Mutations in a minibinder designed against shikimate kinase

The target was shikimate kinase from Chloroflexota.

Target sequence: MNQTIILIGPLGAGKTTVGHLLAEKLDLPFCSVDDVRGAYYREVGYDQTSASQIAASDQGIQGVLRYSKPFEARMVEKVLADHHGIIDLGASNSVYDDKRLLTRVENALAPYPHVILLLPSPDMDESVEILKNRLTRMLIKAGKEFTNELFELNQYFLKHPSNHQLAKLVIYTKDKTPEEICADILQRLE

Starting binder sequence: MSIVSLLLKIFDPRSAFMLLEKATGSKYTEEEVKELAEEVLEEGKGSEEAVEAAEEIKEKWKRLNQ

Structure prediction before any mutation:
Amino acid sequence: MNQTIILIGPLGAGKTTVGHLLAEKLDLPFCSVDDVRGAYYREVGYDQTSASQIAASDQGIQGVLRYSKPFEARMVEKVLADHHGIIDLGASNSVYDDKRLLTRVENALAPYPHVILLLPSPDMDESVEILKNRLTRMLIKAGKEFTNELFELNQYFLKHPSNHQLAKLVIYTKDKTPEEICADILQRLE
Amino acid sequence: MSIVSLLLKIFDPRSAFMLLEKATGSKYTEEEVKELAEEVLEEGKGSEEAVEAAEEIKEKWKRLNQ
């Protein structure tokens, strides 16, 4: 637990790149929740058929997200129990409107002294713009309406107070290379 | 990083397919289609349902991109 570093933050914050560099420098394992979600979701009873039917419905993105939240919280508990080293929790798994689910995740993270929130800038409007620009090229072929939905989803992650409630350190990434971000993290953990 | 990779950071593969299909009418690259189909198969452990879903994704993409 005392050597484990947990990364949270919105899409495009650099968690995966920074996480791999930290793991390399510290000679620790790396686990991204994105890579193990399927296995844990199966274990906790997530039903892809139900989720995909919700995705196809008028509920869309928001419906699937609401359906997923209890399973995300249970997955976080299991990932933390099973893994150590550098753990990238992804963008969604640190964001909860339901206070009971947030309390579960907060309790699971409590023993970990290194929960690091990666954000572009302390200026929220600047962070919105930086993340929007990073995601634009990836989303342009999806059409303007879907692109706006994903921007709004990521702004919801970015602005959600649960990230600051769970984080024990915030690192700002604007104008830094992944190597500089990694060095900043290591300096602050000394 | 592809749009499929981005969606998979949040959503299960079948939901990601349905969301992308609704938005784009399958206007994504062959590599994105392969990535999504592979994730659907892996999530379903090669079950008959997962095989059918993965094949449906690939066939729909081919039809729209001919």

All structures and binding outcomes described here are computer predictions rather than measurements.

Round 1. The starting design, as the first parent, received M1R/T29I/E32V. Binder Met1 had rested against target Met138, while Thr29 and Glu32 had no lasting contact with the kinase. Predicted binding was essentially unchanged, and the parent was kept. Arg1 only grazed Met138 and the other two positions stayed clear, suggesting that the terminal methionine contributed little.

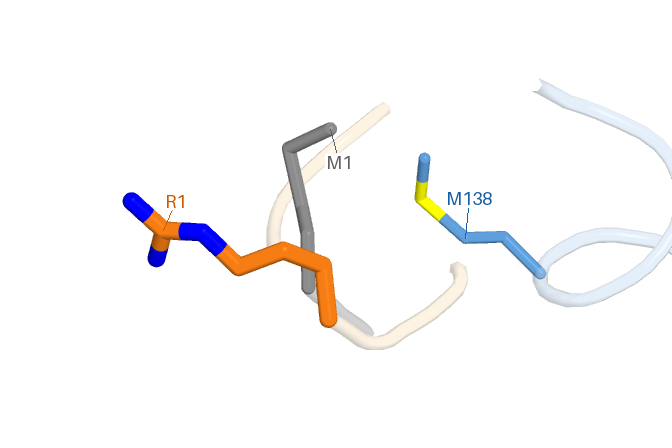
M1R beside target Met138, with the old side chain gray, the new one orange and target residues blue. Throughout, dashed lines are the polar contacts of just the one model drawn; a bond that most other predictions lack is treated as absent in the text.

Round 2. L7D/E42R/E43R replaced binder Leu7, which lay against target Phe146, and two glutamates outside the interface. The combination was computed to be highly unfavorable and was dropped. No reliable binding arrangement emerged. A carboxylate beside an aromatic ring was a plausible cause, although the two charge reversals could also have disturbed the binder.

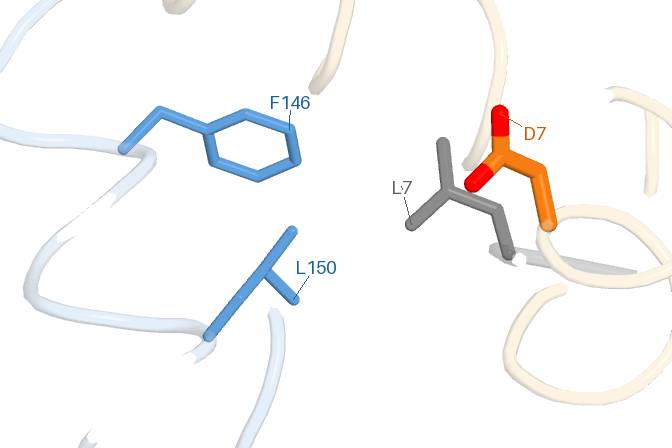
L7D overlaid on the parent's pose, with target Phe146 and Leu150.

Round 3. I3L exchanged one aliphatic side chain for its isomer in the binder's first helix, where Ile3 met target Leu139, Ala142 and Phe146. The modelled interaction held level, so the parent stayed. Leu3 reached the same partners, and the position of the branch apparently mattered little.

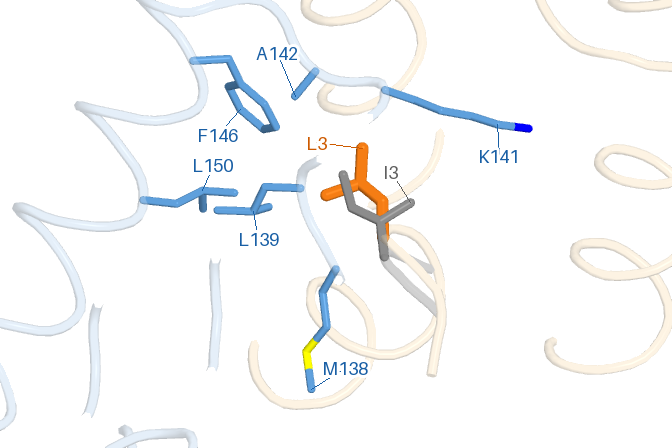
I3L near target Leu139, Ala142 and Phe146.

Round 4. I3G removed that side chain altogether. The variant was predicted to bind about as tightly as the parent and was not adopted. Gly3 merely brushed target Leu139 and Glu145, but binder Met1 gained a backbone hydrogen bond with target Met138, and binder Thr24 reached Glu145. Either these adjustments compensated or the isoleucine had supplied little.

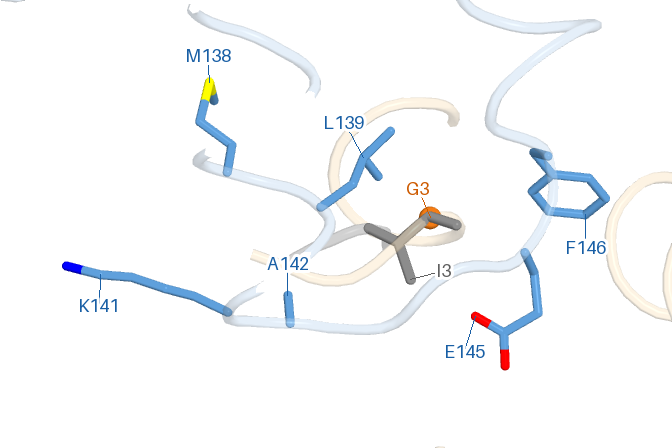
I3G near target Leu139, Glu145 and Phe146.

Round 5. I10V shortened binder Ile10, which sat against target Leu11, Leu153 and Phe157. The change was computed to be neutral, leaving the parent in place. Val10 lost Leu153 but kept the other partners, so a smaller branched hydrocarbon seemed sufficient for this nonpolar patch.

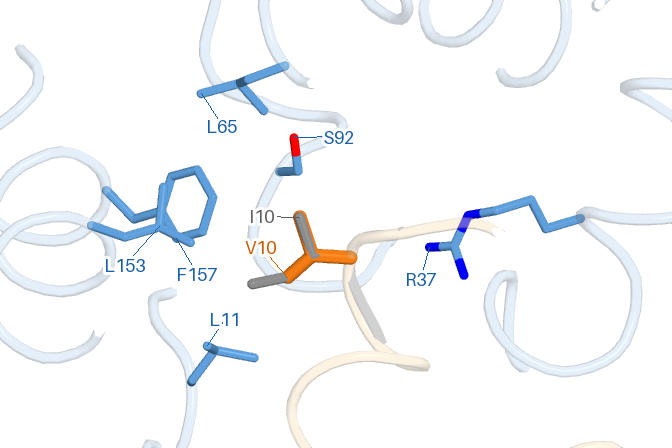
I10V among target Leu11, Leu153 and Phe157.

Round 6. L19E altered the binder's second helix, where Leu19 lay across target Ala55, Gly60 and Ile61. The modelled interaction became much weaker, and the mutation was discarded. The complex could no longer be placed with confidence. These target residues offered no positive charge, so burying a glutamate there would probably have cost its hydration as well as the leucine's hydrophobic contact.

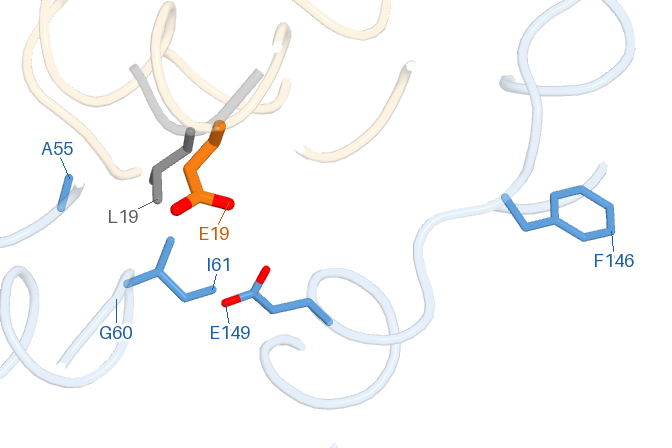
L19E near target Ala55, Gly60 and Ile61.

Round 7. M18T/K22F/T29S changed two more residues of that helix and the noncontacting Thr29. Binder Met18 had covered target Ser52, Ala55 and Ala56, while Lys22 touched Ala56 and hydrogen-bonded to the backbone of target Ser57. This variant was predicted to bind more weakly and was set aside. Thr18 kept the alanine contacts and formed a hydrogen bond with Ser52, but Phe22 only skimmed the surface. Losing the lysine's hydrogen bond may have mattered, though it was not tested separately.

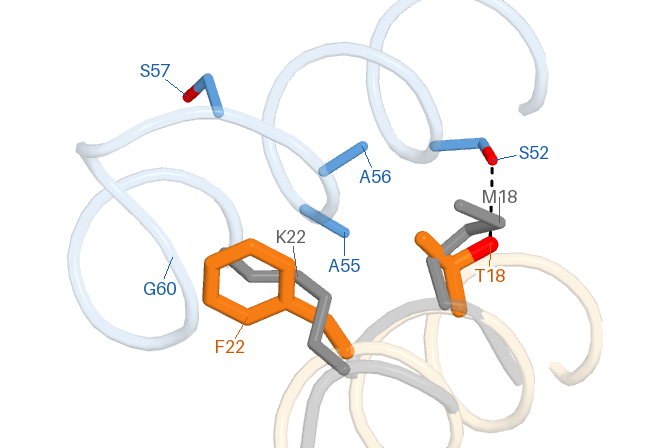
M18T and K22F near target Ser52, Ala55, Ala56 and Ser57.

Round 8. In R14I/A23S/K60Y, the replaced Arg14 had lain along target Gln48 and Ser52 and hydrogen-bonded to target Thr49. Binder Ala23 had touched target Phe146, and Lys60 had no steady partner. The set was computed to be strongly favorable and became the new parent. Ile14 kept Gln48 and Ser52 without the hydrogen bond, Ser23 still met Phe146, and Tyr60 stayed off the target. The binder's fourth helix made new contacts: Glu49 touched target Asp35 and hydrogen-bonded to the backbone of target Gly38, while Glu52 formed a salt bridge with target Arg42. These plausibly outweighed a few contacts lost elsewhere, but no single mutation could be credited.

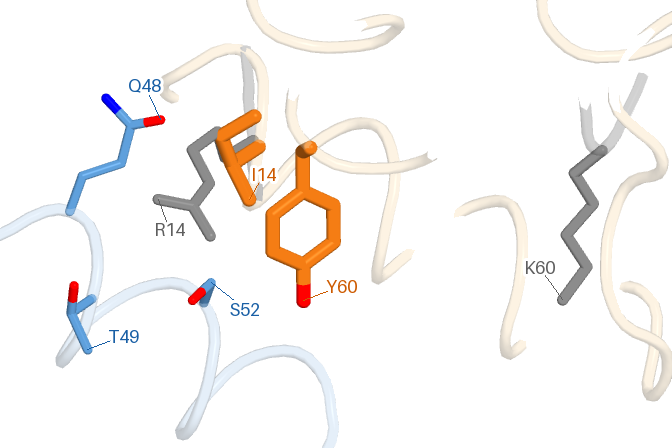
R14I and K60Y, with target Gln48, Thr49 and Ser52.

Round 9. L7M/I10D/E49P was made on this parent, in which Leu7 met target Phe146 and Leu150, Ile10 met Leu153 and Phe157, and Glu49 met Asp35 and Gly38. Predicted binding fell sharply, and the parent was retained. The binder shifted on the kinase. Asp10 left the isoleucine's partners and hydrogen-bonded to target Arg37 and Ala91, Met7 kept only Leu150, and Pro49 hardly reached Asp35. A charge at the nonpolar patch and a proline in a helix were both likely liabilities.

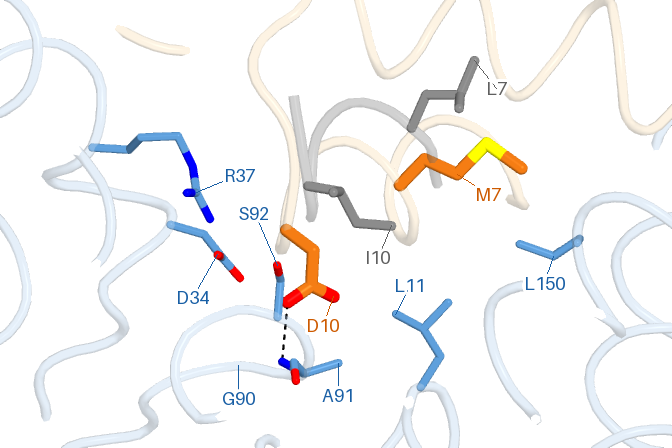
I10D and L7M, with target Leu11, Arg37, Ala91 and Leu150.

Round 10. I3Q placed an amide where binder Ile3 now touched target Ala142 and Phe146. The modelled interaction was about as strong as before, and the parent stood. Gln3 lay against target Leu139 and hydrogen-bonded to the backbone of target Glu145. With leucine and glycine also tolerated, the position appeared undemanding.

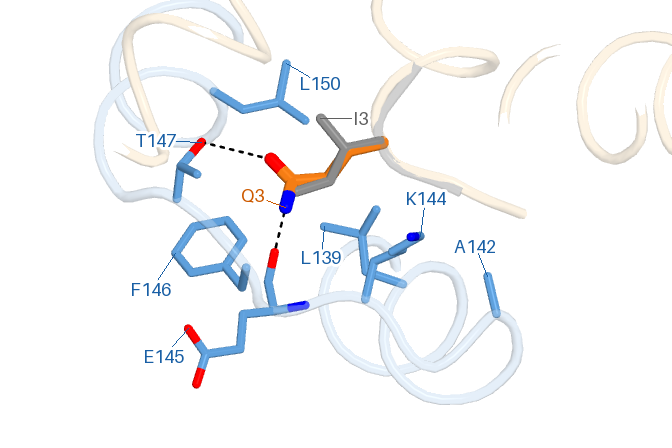
I3Q near target Leu139, Glu145 and Phe146.

Round 11. L8T/L19S/E56R involved three binder helices. Leu8 had hydrogen-bonded through its backbone to target Arg37; Leu19 had covered target Ala55, Gly60, Ile61 and Phe146; and Glu56 had just grazed target Arg42 and Gln48. The variant was predicted to bind far more weakly and was abandoned. It yielded no dependable model of the complex. As in round 6, a polar residue had replaced Leu19, which suggested a need for hydrophobic bulk there, although the other mutations may have contributed.

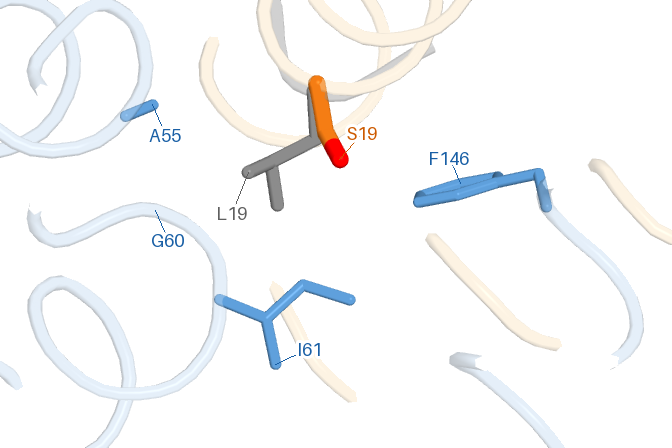
L19S overlaid on the parent's pose, with target Ala55, Gly60, Ile61 and Phe146.

Round 12. L7M/I10V/I14E revisited binder Leu7 and Ile10 at their nonpolar patches, along with Ile14, which touched target Gln48 and Ser52. Together they were computed to be unfavorable and were not kept. Met7 traded target Phe146 and Leu150 for Ile61, Val10 met Leu11 and Phe157, and Glu14 hydrogen-bonded to Ser52. Because I10V alone had been neutral in the earlier parent, the displaced methionine or the added charge seemed the likelier cause.

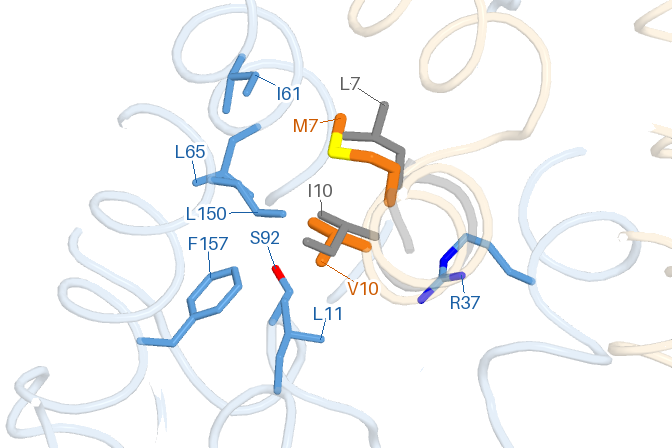
I10V and L7M, with target Leu11, Ile61, Leu150 and Phe157.

Round 13. S2W put a large aromatic ring near the binder's amino terminus, where Ser2 had only faintly touched target Leu139. The modelled interaction got weaker, so serine was retained. Trp2 leaned on target Lys141, and no other contact was seen to disappear. The contacts therefore did not explain the decline.

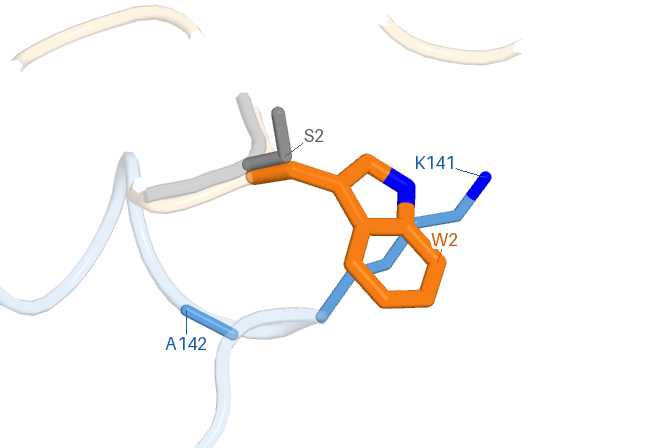
S2W beside target Lys141 and Ala142.

Round 14. L8A/F11D/E56D replaced binder Phe11, which nestled against target Val64, Leu65 and Leu153, together with Leu8, whose backbone bound target Arg37, and the peripheral Glu56. The result was computed to be very unfavorable, and the parent remained. No credible docking arrangement was found. Aspartate was a poor chemical match for the phenylalanine's aliphatic surroundings, but its effect could not be separated from the accompanying changes.

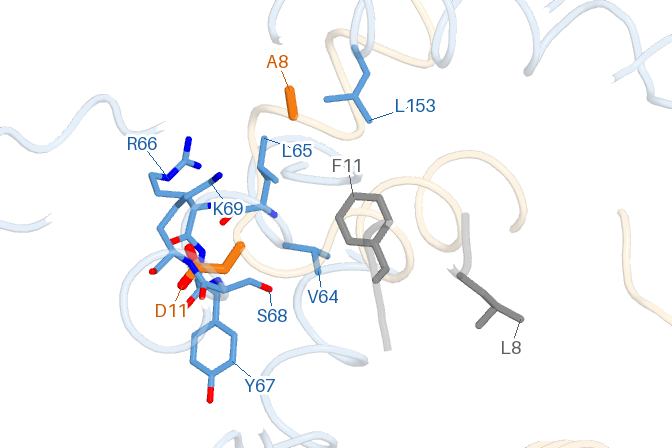
F11D and L8A overlaid on the parent's pose, with target residues including Val64, Leu65 and Leu153.

Round 15. L8D was tried alone, at a binder residue whose only steady contact was the backbone hydrogen bond to target Arg37. The variant was predicted to bind much more weakly and was rejected. Asp8 preserved that bond, while binder Met1, Asp12 and Ile14 lost contacts and Leu6 and Met18 gained others. The leucine may have supported the binder's own fold and so positioned its neighbors. That reading also fitted the declines in variants carrying threonine or alanine here.

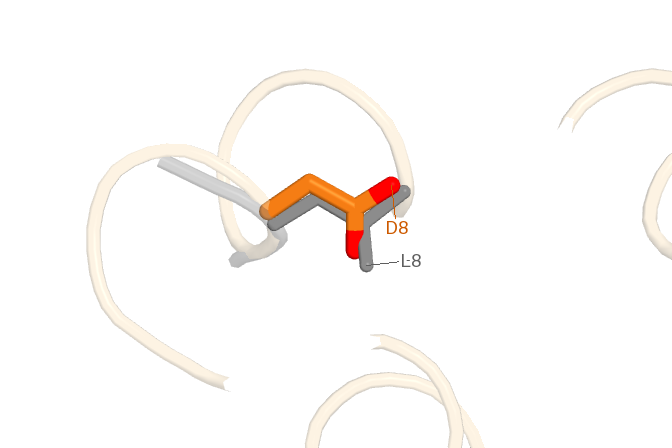
L8D, with no target residue near enough to be drawn.

Round 16. E49S shortened binder Glu49, which lay against target Asp35 and hydrogen-bonded to the backbone of target Gly38. The modelled interaction got stronger, and the mutation was kept. Ser49 gave up the Gly38 bond and formed one with Asp35. The gain probably came from replacing repulsion between two carboxylates with a hydroxyl donor, something the proline of round 9 could not provide.

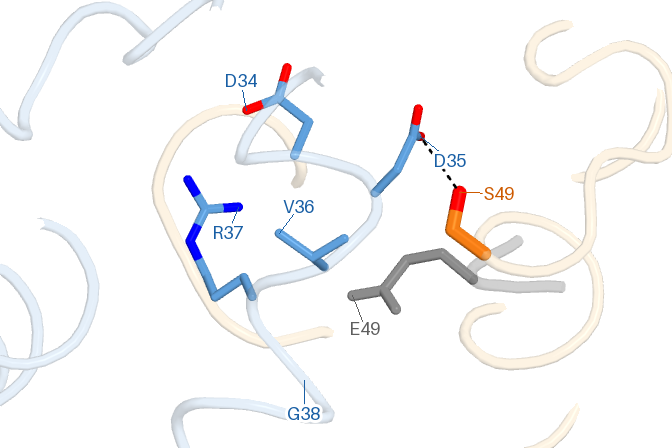
E49S near target Asp35 and Gly38.

The best design overall carried R14I/A23S/E49S/K60Y. It was predicted to bind far more tightly than the starting design, with a confidently modelled interface.

Final binder sequence: MSIVSLLLKIFDPISAFMLLEKSTGSKYTEEEVKELAEEVLEEGKGSESAVEAAEEIKEYWKRLNQ

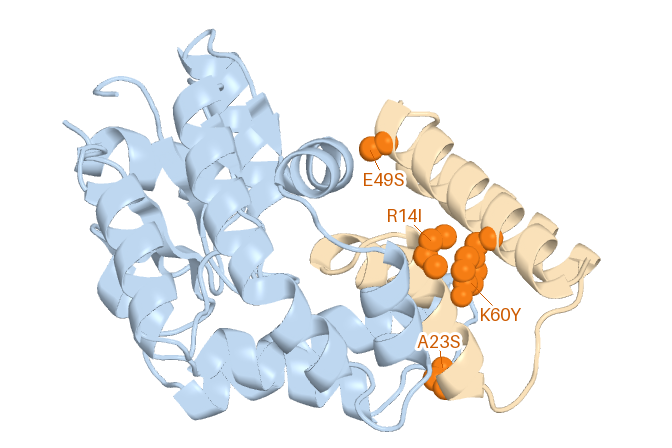
The final complex, with the target pale blue, the binder pale orange and side chains differing from the start as orange spheres.

The predictions favored a hydrophobic center bordered by well-matched polar groups. Binder Leu19 covered target Ala55, Gly60 and Ile61; Phe11 met Val64, Leu65 and Leu153; and Ile10, for which valine could substitute, met Leu153 and Phe157. The case for a nonpolar side chain was clearest at position 19, which was changed alone. Leucine was also favored at position 8, apparently for structural reasons, and less certainly at position 7. Leu6 lay against target Leu11, Leu135 and Leu139 but was never varied.

Around this center, the predictions favored a small hydrogen-bond donor at binder position 49, facing target Asp35, and the joint presence of Ile14, Ser23 and Tyr60. The final model also paired binder Lys9 with target Asp34, Glu52 with Arg42, and Asp12 with Tyr46 and Gln48, although none of these was tested by mutation. Position 3 accepted varied side chains. The features to avoid, on these predictions, were acidic residues at the hydrophobic positions or facing Asp35, small or polar replacements for Leu8 and Leu19, and tryptophan at position 2.